Target, the HicB family antitoxin of a bacterial type II toxin-antitoxin system: MSEYPFELHSLSEEDGGGYLITFPDFSECISDGETPEEAIRNGMDALRETIAALESTGFSVPKPGIA
Starting binder, an antibody Fv given as heavy then light chain: VH: QVQLPESGPRLVKPSETLSLTCSVSGESISSSGYYWTWIRQHPGKGLEWIGNIHYSGSTNYSPSLKTRLTISIDTSKNQFYLRLNSATAADTAVYYCARLDAVRSDDGTYSAGMGVWGQGTTVTVSS VL: DIVMTQSPLSLPVTPGEPASISCRSSQSVVNDLGVNLLDWYLQKPGQSPQLLIYLNFLRASGVPDRFSGSGSGTYFTLKISRVEAEDVGVYYCMQSLNGTSTFGQGTKVEIK

In silico complex, binder last:
């Protein structure tokens, strides 16, 4: 089973600092944190919730790692 | 599922070139998010990282092997290769190929683990 | 070269009890974004290695939650909260800072 890829971006001081995590396979799965680890943890939680929401409403879940 | 069978001669004579092939099945080797990796394990010992290659041709080599080492890729055959020149008995090992996943970030990409491994192939360097 | 040193090298365990393995690096394995580029692998008897933990704390797909990673910089710990018989094998840490990788020497976990 392949993992869902993610991207990690540092935020400028103008944007409040910290780190943003996005998941290319999900257009609305995004999270942040004050540290890279916090952002990644929050992102994985958001991903789990997004998948659960898609499944509970009968929508298809994207496959991981589509390039 | 993705599979990474290793193949090549099981016996190599000293001073000759050790050559192995990793055949990638179940996905394209031309994915930008992966590095294709060689690892070995000497008899009764731990794992030793050898090097990797990106489908673009970019390589990273273990400093201890770099002078004898070439890793190459053939995207049309969905394969990547290990060549280790001037083999000695110290090169006797089980050789694995593995897929390294990468994480994209503002400053490029960095490695995030080898989640797919081949079964390993034993190479013996002996007269 | 970044040297990875594991402790202990041999770890006899009793099923149901916790276990802990440490890994030290000769220099920091944190990248420019503050991420620890450290993985943990398990090689069960007669098998190829398998990824357990990547980026220090993320469990690979299918890895049970009794496995966890922690630490930062130069000192890292893999914990198994309740060891099971299927957890026997050799555990390796690996760093991947700067495009090259180095494994630790391995920790053999076996039932005592």
């Amino acid at each position: 089973m392949s993992e869902y890829p993610f991207e990690l971006h540092s935020l400028s001081e103008e944007d409040g600092g910290g780190y943003l995590i996005t998941f290319p396979d999900f257009s609305e799965c995004i999270s942040d944190g004050e540290t890279p680890e916090e952002a990644i943890r929050n992102g994985m939680d958001a991903l789990r919730e997004t998948i659960a929401a898609l499944e509970s409403t009968g929508f298809s879940v994207p496959k991981p790692g589509i390039a | 599922q993705v599979q990474l069978p290793e193949s090549g001669p099981r016996l190599v004579k000293p001073s000759e070139t050790l050559s192995l092939t990793c055949s990638v099945s179940g996905e394209s080797i031309s994915s930008s998010g992966y590095y294709w990796t060689w690892i070995r394990q000497h008899p009764g010992k731990g794992l030793e990282w050898i090097g990797n290659i990106h489908y673009s041709g970019s390589t990273n080599y273990s400093p201890s092997l770099k002078t004898r080492l070439t890793i190459s890729i053939d995207t049309s055959k969905n394969q990547f290769y290990l060549r280790l020149n001037s083999a000695t008995a110290a090169d006797t090992a089980v050789y694995y190929c593995a897929r390294l996943d990468a994480v994209r970030s503002d400053d490029g990409t960095y490695s995030a683990g080898m989640g797919v491994w081949g079964q390993g192939t034993t190479v013996t360097v002996s007269s | 070269d970044i040297v990875m040193t594991q402790s202990p090298l041999s770890l006899p365990v009793t099923p149901g009890e916790p276990a802990s393995i440490s890994c030290r690096s000769s220099q920091s394995v944190v990248n420019d974004l503050g991420v620890n580029l450290l993985d943990w692998y398990l090689q069960k008897p007669g098998q190829s290695p398998q990824l357990l933990i990547y980026l220090n704390f993320l469990r690979a797909s299918g890895v049970p939650d009794r496995f966890s990673g922690s630490g930062s910089g130069t000192y890292f710990t893999l914990k198994i909260s309740r060891v099971e018989a299927e957890d026997v094998g050799v555990y390796y840490c690996m760093q991947s800072l700067n495009g090259t990788s180095t494994f630790g020497q391995g920790t053999k976990v076996e039932i005592k």

The prefixes H: and L: mark the binder's heavy and light chains, and residues without a prefix belong to the target. Antibody numbering here simply runs sequentially along each chain.

The starting design sits over the target's N-terminal stretch and one nearby helix. From the third heavy-chain loop (CDR-H3), H:V103 packs against F6 and H:D106 against H9. From the second light-chain loop (CDR-L2), L:L55 also meets F6, L:F57 covers E37, I40 and R41, L:L58 rests on I40 and M44, and L:S61 touches M1 and makes a backbone hydrogen bond to E3. The surface is mixed: greasy patches lie beside charged side chains.

Every structure here is a computed model, and every verdict on binding comes from computed interface scores, not from experiments.

Each round tests one or more substitutions on the incumbent, the best design so far. The starting design is the first incumbent.

Round 1: H:A102L

H:A102 sits in CDR-H3. Does a larger greasy side chain help here?

Result: A predicted loss, so the incumbent stays. Neither the alanine nor the leucine makes a lasting contact with the target in the models, so the contacts do not explain the drop.

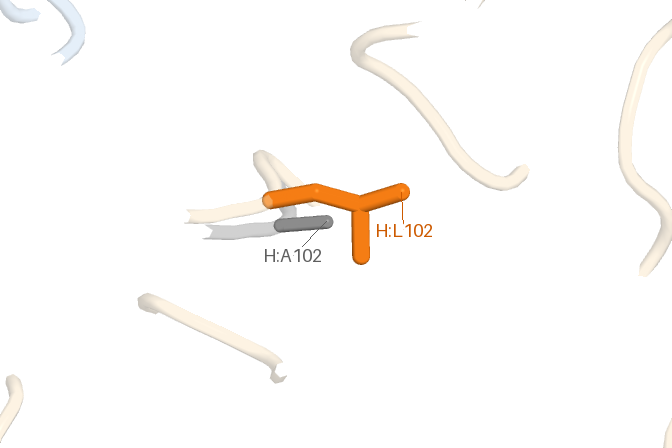
Close-up of H:A102L, with the old side chain in gray and the new one in orange; no target residue, which would be blue, is close enough to be drawn. Only one of the repeated predictions is pictured each time, with dashes for its possible hydrogen bonds; the text counts only contacts that most of the models share.

Round 2: L:L58F

In CDR-L2, leucine gives way to phenylalanine, which is also greasy but bulkier and aromatic. Is that a fair trade?

Result: L:L58F is inferior by the score, and the incumbent keeps its leucine. That leucine packs against I40 and M44, while the phenylalanine's modelled position is too uncertain to read. The likely problem is size, since the swap keeps the greasy character.

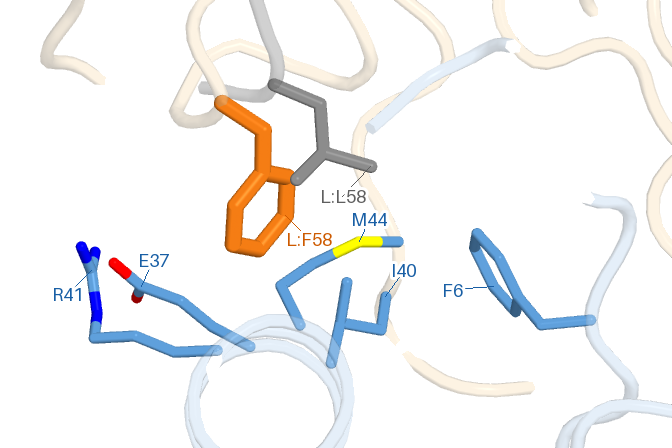
Close-up of L:L58F, with F6, E37, I40, R41 and M44 of the target.

Round 3: H:D106W, L:F57S and L:L58M

Three substitutions arrive together: a large aromatic replaces an acid in CDR-H3, and in CDR-L2 a phenylalanine becomes serine and a leucine becomes methionine. What is the net effect?

Result: The trio is predicted to bind much more weakly, and none of it is kept. In the incumbent, H:D106 packs on H9, L:F57 on E37, I40 and R41, and L:L58 on I40 and M44. No replacement settles into a trustworthy position. Losing the aromatic ring at L:57 may contribute, but this round cannot divide the blame.

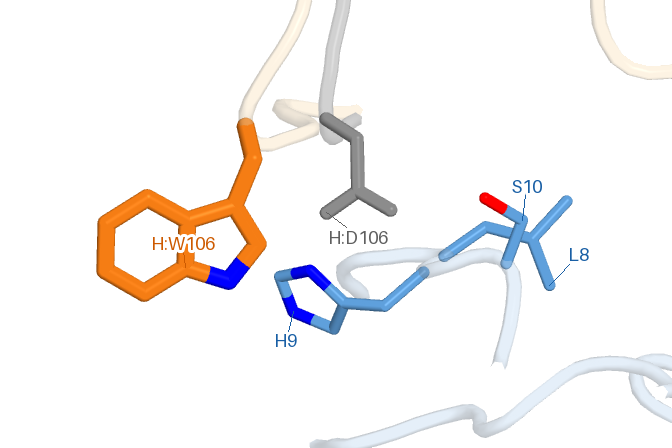
Close-up of H:D106W, the variant laid onto the earlier design's pose, with L8, H9 and S10 of the target.

Round 4: L:L33Y, L:L58S and L:A60P

L:L33 is in the first light-chain loop (CDR-L1), and the other two positions are in CDR-L2. Can the light chain absorb a tyrosine, a serine and a proline at once?

Result: Together they are predicted to be severely damaging, and the incumbent stands. L:L33 starts with only light contact to L8, S10, Y19 and P36, and L:A60 grazes E3. L:L58 has the firmer hold, on I40 and M44, and a small polar serine is poorly suited to replace it there. That is an inference, since the three changes are not separated and the new positions are unclear.

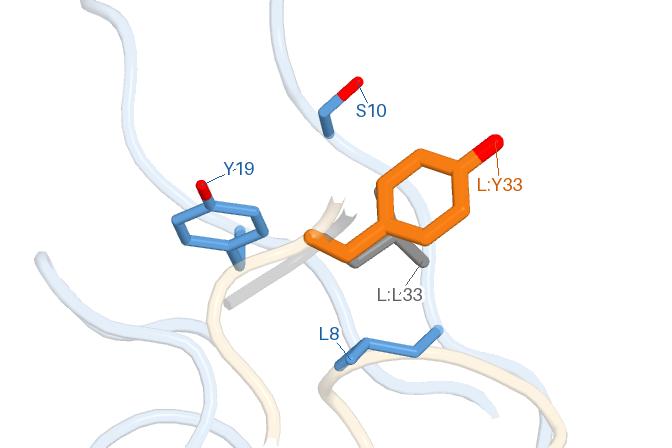
Close-up of L:L33Y, the variant laid onto the earlier design's pose, with L8, S10 and Y19 of the target.

Round 5: H:R104E, H:D106N and L:G34I

In CDR-H3, one substitution reverses a charge and another removes one. In CDR-L1, glycine becomes the much larger isoleucine. How does the combination fare?

Result: A large predicted loss, with nothing carried forward. H:R104 lies near F6, E7 and P24, H:D106 packs on H9, and L:G34 brushes P36. A glutamate at H:104 would put negative charge near the negative E7, which plausibly hurts. The other two changes could matter as well, and the model places none of the three new side chains reliably.

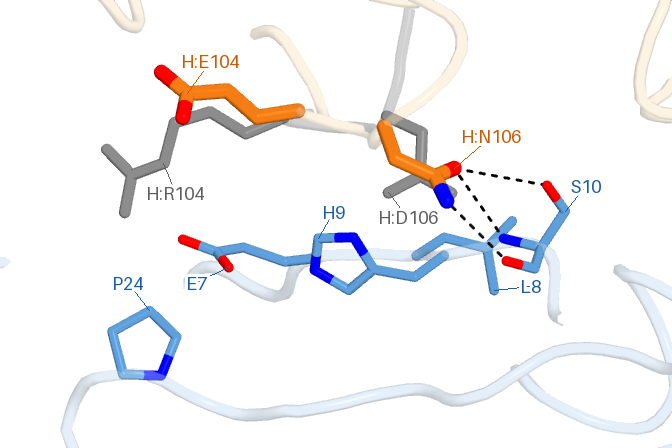
Close-up of H:D106N and H:R104E, with E7, L8, H9, S10 and P24 of the target.

Round 6: L:F57V

This substitution stands alone: in CDR-L2, an aromatic side chain becomes a smaller, still greasy one. Is greasiness enough?

Result: No, by the score. L:F57V is predicted to bind far more weakly, and the phenylalanine stays. It packs across E37, I40 and R41, whereas the valine has no dependable modelled position. Valine keeps the greasy character but loses size and the aromatic ring, so one or both of these probably matter.

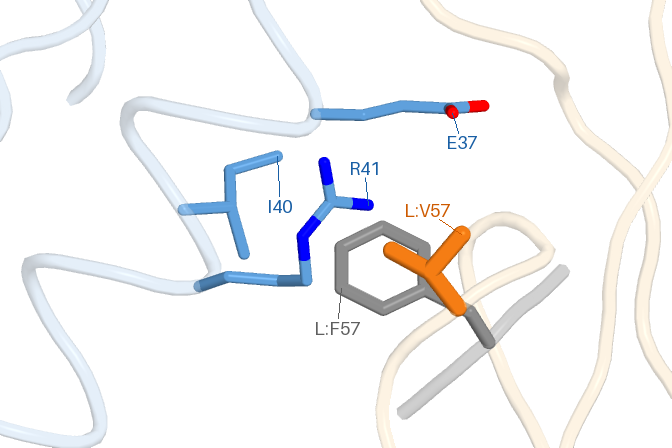
Close-up of L:F57V, with E37, I40 and R41 of the target.

Round 7: L:L33Y, L:A60W and L:S61Y

Three large aromatic side chains enter the light chain, one in CDR-L1 and two in CDR-L2. Does more aromatic surface mean a better interface?

Result: Not here. The set is inferior by the score, and the incumbent is unchanged. L:L33 and L:A60 touch the target only lightly, but L:S61 packs on M1 and makes a backbone hydrogen bond to E3. Added bulk may disturb that close fit, though the new positions are uncertain and the three effects cannot be told apart.

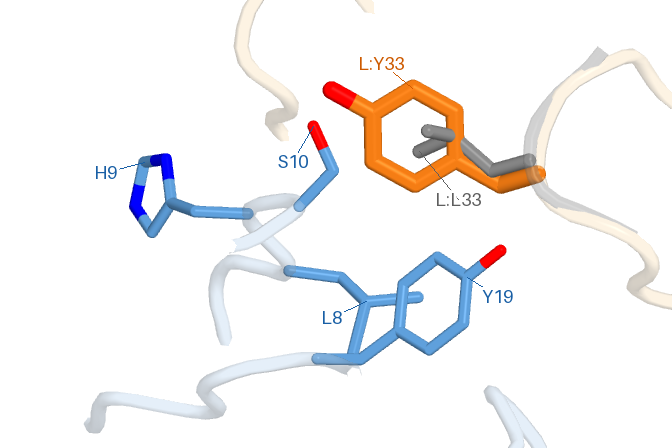
Close-up of L:L33Y, with L8, H9, S10 and Y19 of the target.

Round 8: H:D101L

In CDR-H3, a charged aspartate becomes a greasy leucine. Is giving up the charge worthwhile?

Result: A predicted gain, and H:L101 joins the incumbent. The aspartate has no lasting target contact, while the leucine packs on P5 and F6, a good match of greasy surfaces. The whole pose also shifts: H:S31 now packs on G65, and H:Y34 packs on P5 and hydrogen-bonds to the backbone of E3. The benefit may therefore come partly from the new pose.

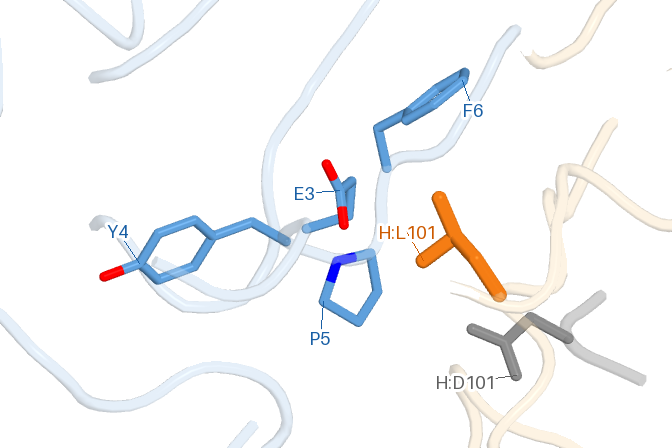
Close-up of H:D101L, with E3, Y4, P5 and F6 of the target.

Round 9: H:Y34G, H:R104E and L:F57G

The new incumbent faces three substitutions: one in the first heavy-chain loop (CDR-H1), one in CDR-H3 and one in CDR-L2. Two of them strip a side chain down to glycine. What remains of the interface?

Result: The combination is predicted to be highly damaging and is dropped. H:Y34 had packed on P5, P64 and G65 and hydrogen-bonded to the backbone of E3. H:R104 had formed a salt bridge with E7, and L:F57 had covered E37, I40 and R41. Glycine offers no side chain to replace such contacts, and glutamate cannot pair with E7. The shares of blame stay unknown.

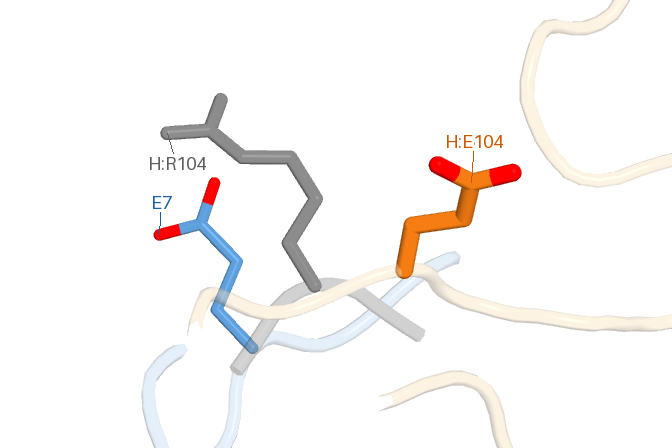
Close-up of H:R104E, with E7 of the target.

Round 10: H:S31N, H:V103W and H:M114I

One substitution falls in CDR-H1 and two in CDR-H3, including a valine that becomes a much larger tryptophan. Do they work as a set?

Result: A large predicted gain, and all three are carried forward. H:V103 touched only F6, whereas H:W103 packs on F6, L8 and I40. H:N31 still packs on G65 but no longer hydrogen-bonds to its backbone, and position H:114 has no lasting contact either way. The tryptophan's wider greasy surface is the most visible improvement, but this round does not isolate it.

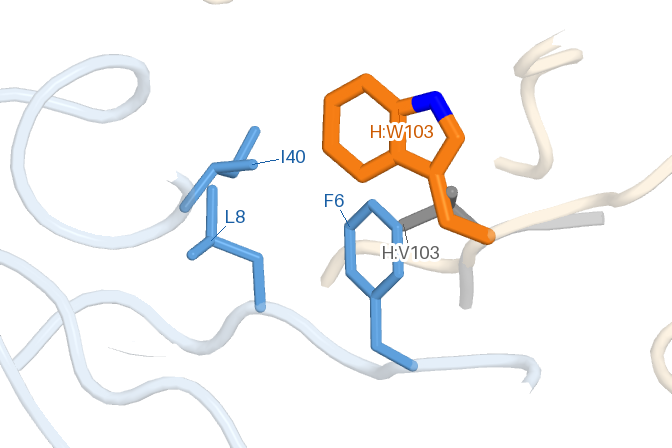
Close-up of H:V103W, with F6, L8 and I40 of the target.

Round 11: H:G33F

In CDR-H1, the smallest residue becomes a large aromatic one. Is there room?

Result: H:G33F is far inferior by the score, and the glycine stays. The phenylalanine does pack on P5 and G65, and the light chain picks up contacts with F6 and E3. In exchange, H:N31 loses G65, and H:Y34 loses both P5 and its hydrogen bond to E3. The added bulk probably displaces its neighbors.

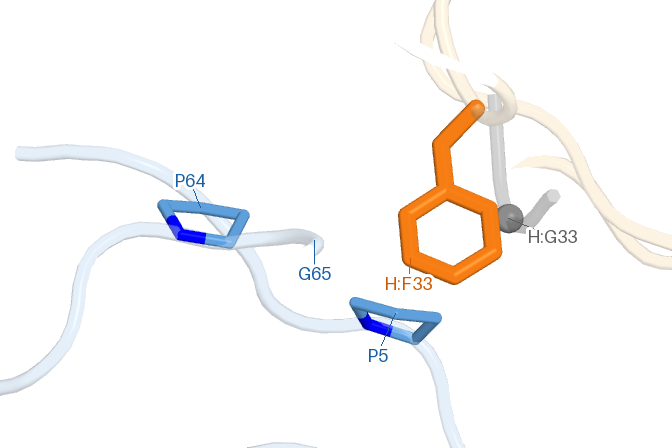
Close-up of H:G33F, with P5, P64 and G65 of the target.

Round 12: L:V35A

A valine in CDR-L1 is trimmed to alanine. Does such a small cut register?

Result: Yes, as a predicted loss, so the valine remains. It makes only light contact with P36 and I40, and the alanine makes no lasting contact. Less greasy surface is a reasonable explanation.

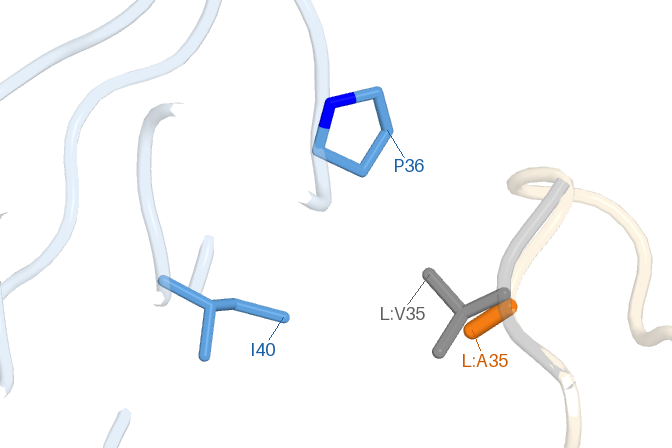
Close-up of L:V35A, with P36 and I40 of the target.

Round 13: H:W103V

This substitution returns H:103 in CDR-H3 to its original valine and leaves everything else alone. How much depends on the tryptophan?

Result: A great deal, according to the model. H:W103V is predicted to bind much more weakly, and the tryptophan stays. Contacts with L8 and I40 disappear, leaving only F6, and H:L101 loses Y4. In this setting the large aromatic side chain matters in its own right, probably because it covers more greasy surface.

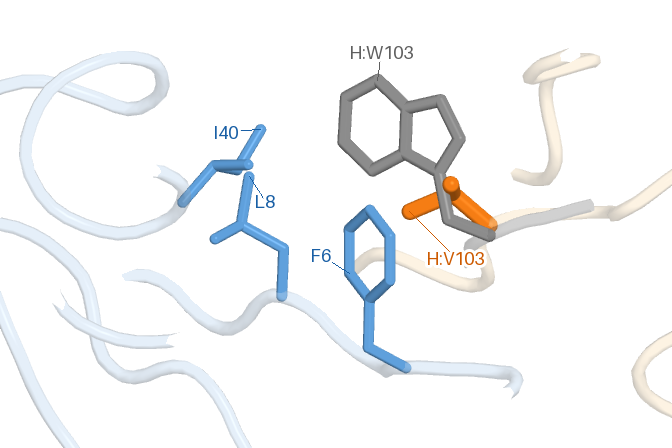
Close-up of H:W103V, with F6, L8 and I40 of the target.

Round 14: H:A102L

The substitution from the first round returns, now on a changed CDR-H3. Is the verdict the same?

Result: This time it is a predicted gain, and H:L102 joins the incumbent. Alanine and leucine alike only graze P5 and F6, and H:D106 even stops packing on H9, so the contacts do not account for the improvement. The reversal suggests that the value of this residue depends on its surroundings.

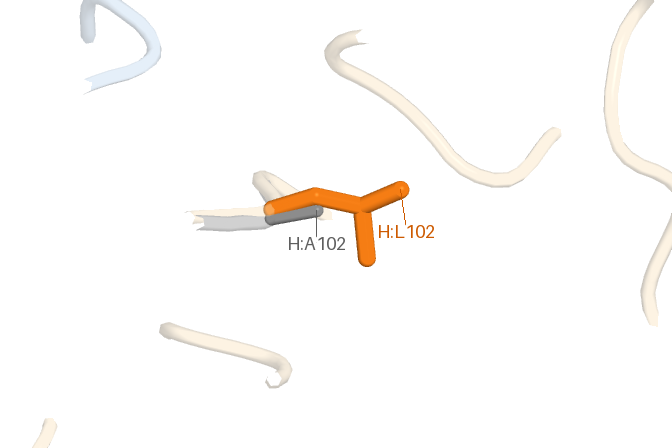
Close-up of H:A102L; no target residue is close enough to be drawn.

Round 15: H:R99S, H:S105K and L:Y54R

Two CDR-H3 residues change, one losing a positive charge and one gaining it, while a framework tyrosine in the light chain becomes arginine. Does the rearranged charge pay off?

Result: The trio is predicted to bind far more weakly, and the incumbent stands. Some new contacts look attractive: H:K105 packs on L8 and Y19 and hydrogen-bonds to S10, and L:R54 forms a salt bridge with E3. Yet H:R99 loses its light contacts, H:Y34 loses P5, and H:D106 loses its hydrogen bonds to H9 and S10. The gains apparently do not cover the losses, and no single change can be blamed.

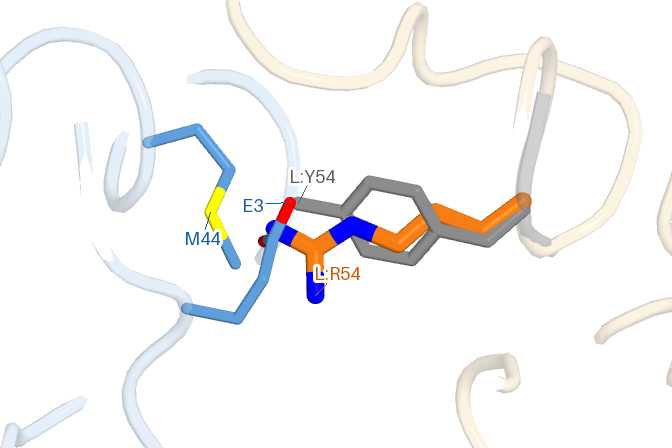
Close-up of L:Y54R, with E3 and M44 of the target.

Round 16: H:G115Y

Near the end of CDR-H3, glycine becomes tyrosine. Does a new aromatic side chain earn its place?

Result: It is predicted to be tolerated, with almost no change in score, and the incumbent keeps its glycine. The tyrosine packs on E3, which the glycine only grazed, and L:L58 gains contact with R41. Extra contact does not guarantee a better score.

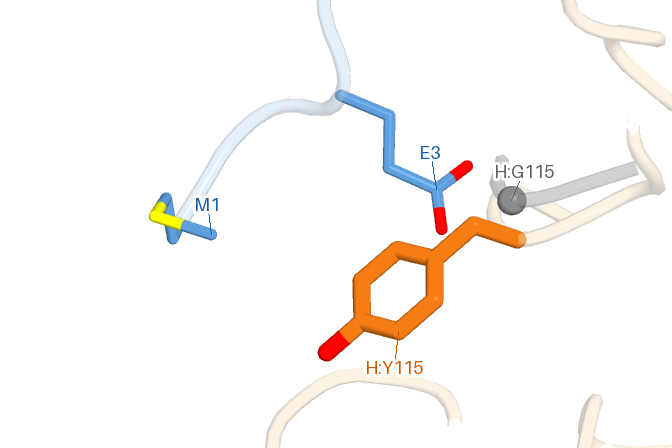
Close-up of H:G115Y, with M1 and E3 of the target.

Round 17: H:S30F, H:Y34F and L:A60D

CDR-H1 gains one phenylalanine in place of serine and another in place of tyrosine, while CDR-L2 gains an acid. What does the mixture do?

Result: The set is predicted to be advantageous, and all three substitutions are carried forward. H:F30 packs on A67, which the serine barely reached. H:F34 loses the tyrosine's hydrogen bond to E3 but packs on E3, P5 and P64. L:D60 hydrogen-bonds to S2, a polar partner for a polar side chain. The credit belongs to the set.

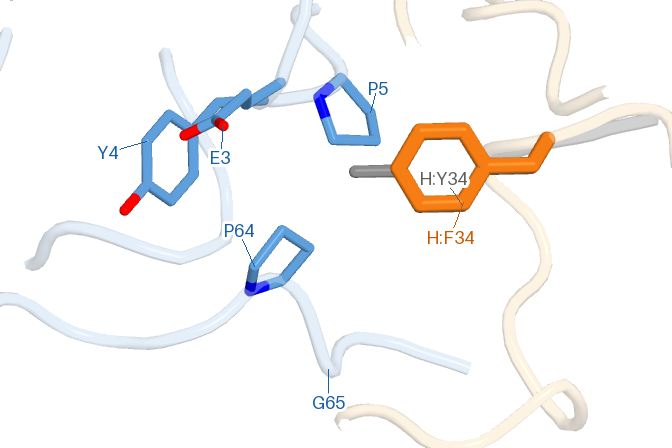
Close-up of H:Y34F, with E3, Y4, P5, P64 and G65 of the target.

The last incumbent is the overall best, and it is predicted to bind far more tightly than the starting design.

Final binder, heavy then light chain: VH: QVQLPESGPRLVKPSETLSLTCSVSGESIFNSGFYWTWIRQHPGKGLEWIGNIHYSGSTNYSPSLKTRLTISIDTSKNQFYLRLNSATAADTAVYYCARLLLWRSDDGTYSAGIGVWGQGTTVTVSS VL: DIVMTQSPLSLPVTPGEPASISCRSSQSVVNDLGVNLLDWYLQKPGQSPQLLIYLNFLRDSGVPDRFSGSGSGTYFTLKISRVEAEDVGVYYCMQSLNGTSTFGQGTKVEIK

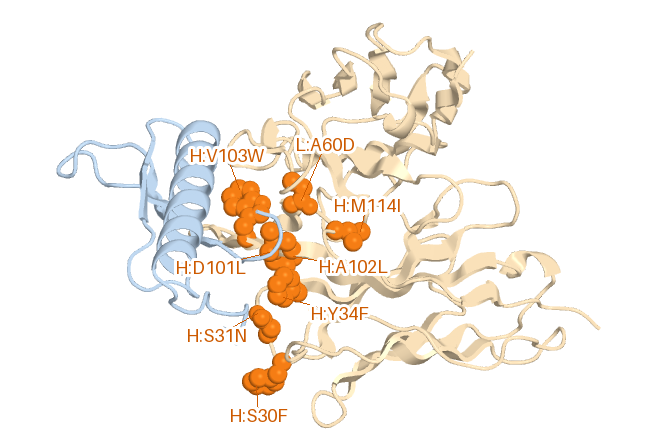
The whole final complex, with the target in pale blue, the binder in pale orange, and the side chains that differ from the start as orange spheres.

What this target wants from a binder

The predictions favor a broad greasy contact framed by a few well-matched polar ones. The clearest evidence comes from substitutions tested alone. H:103 wants a large aromatic: tryptophan spans F6, L8 and I40, and going back to valine costs a lot. L:57 wants phenylalanine over E37, I40 and R41; valine alone is much worse, and the sets containing serine or glycine also fail. H:101 favors leucine over aspartate beside the N-terminal stretch, where it finally packs on S2, Y4 and P5.

Fit matters as much as greasiness. Leucine is the best choice seen at L:58, since phenylalanine alone is worse and the sets with methionine or serine lose. H:33 should stay glycine, and L:35 should keep its valine. Leucine at H:102 helps only in the later setting, while H:115 accepts tyrosine without benefit.

Other lessons are less certain because the changes came in groups. Arginine at H:104 suits the acidic E7, and both sets that place glutamate there do badly. Aspartate at H:106 finally hydrogen-bonds to H9 and S10, and the sets that replace it lose. Phenylalanine at H:30 and H:34, facing A67 and the P5 and P64 region, and aspartate at L:60, facing S2, belong to a winning set, but their separate shares are unknown.

The predictions advise against shrinking the central aromatics, placing negative charge beside E7, or forcing bulk into tight spots. They also suggest retesting a rejected substitution once its neighbors have changed.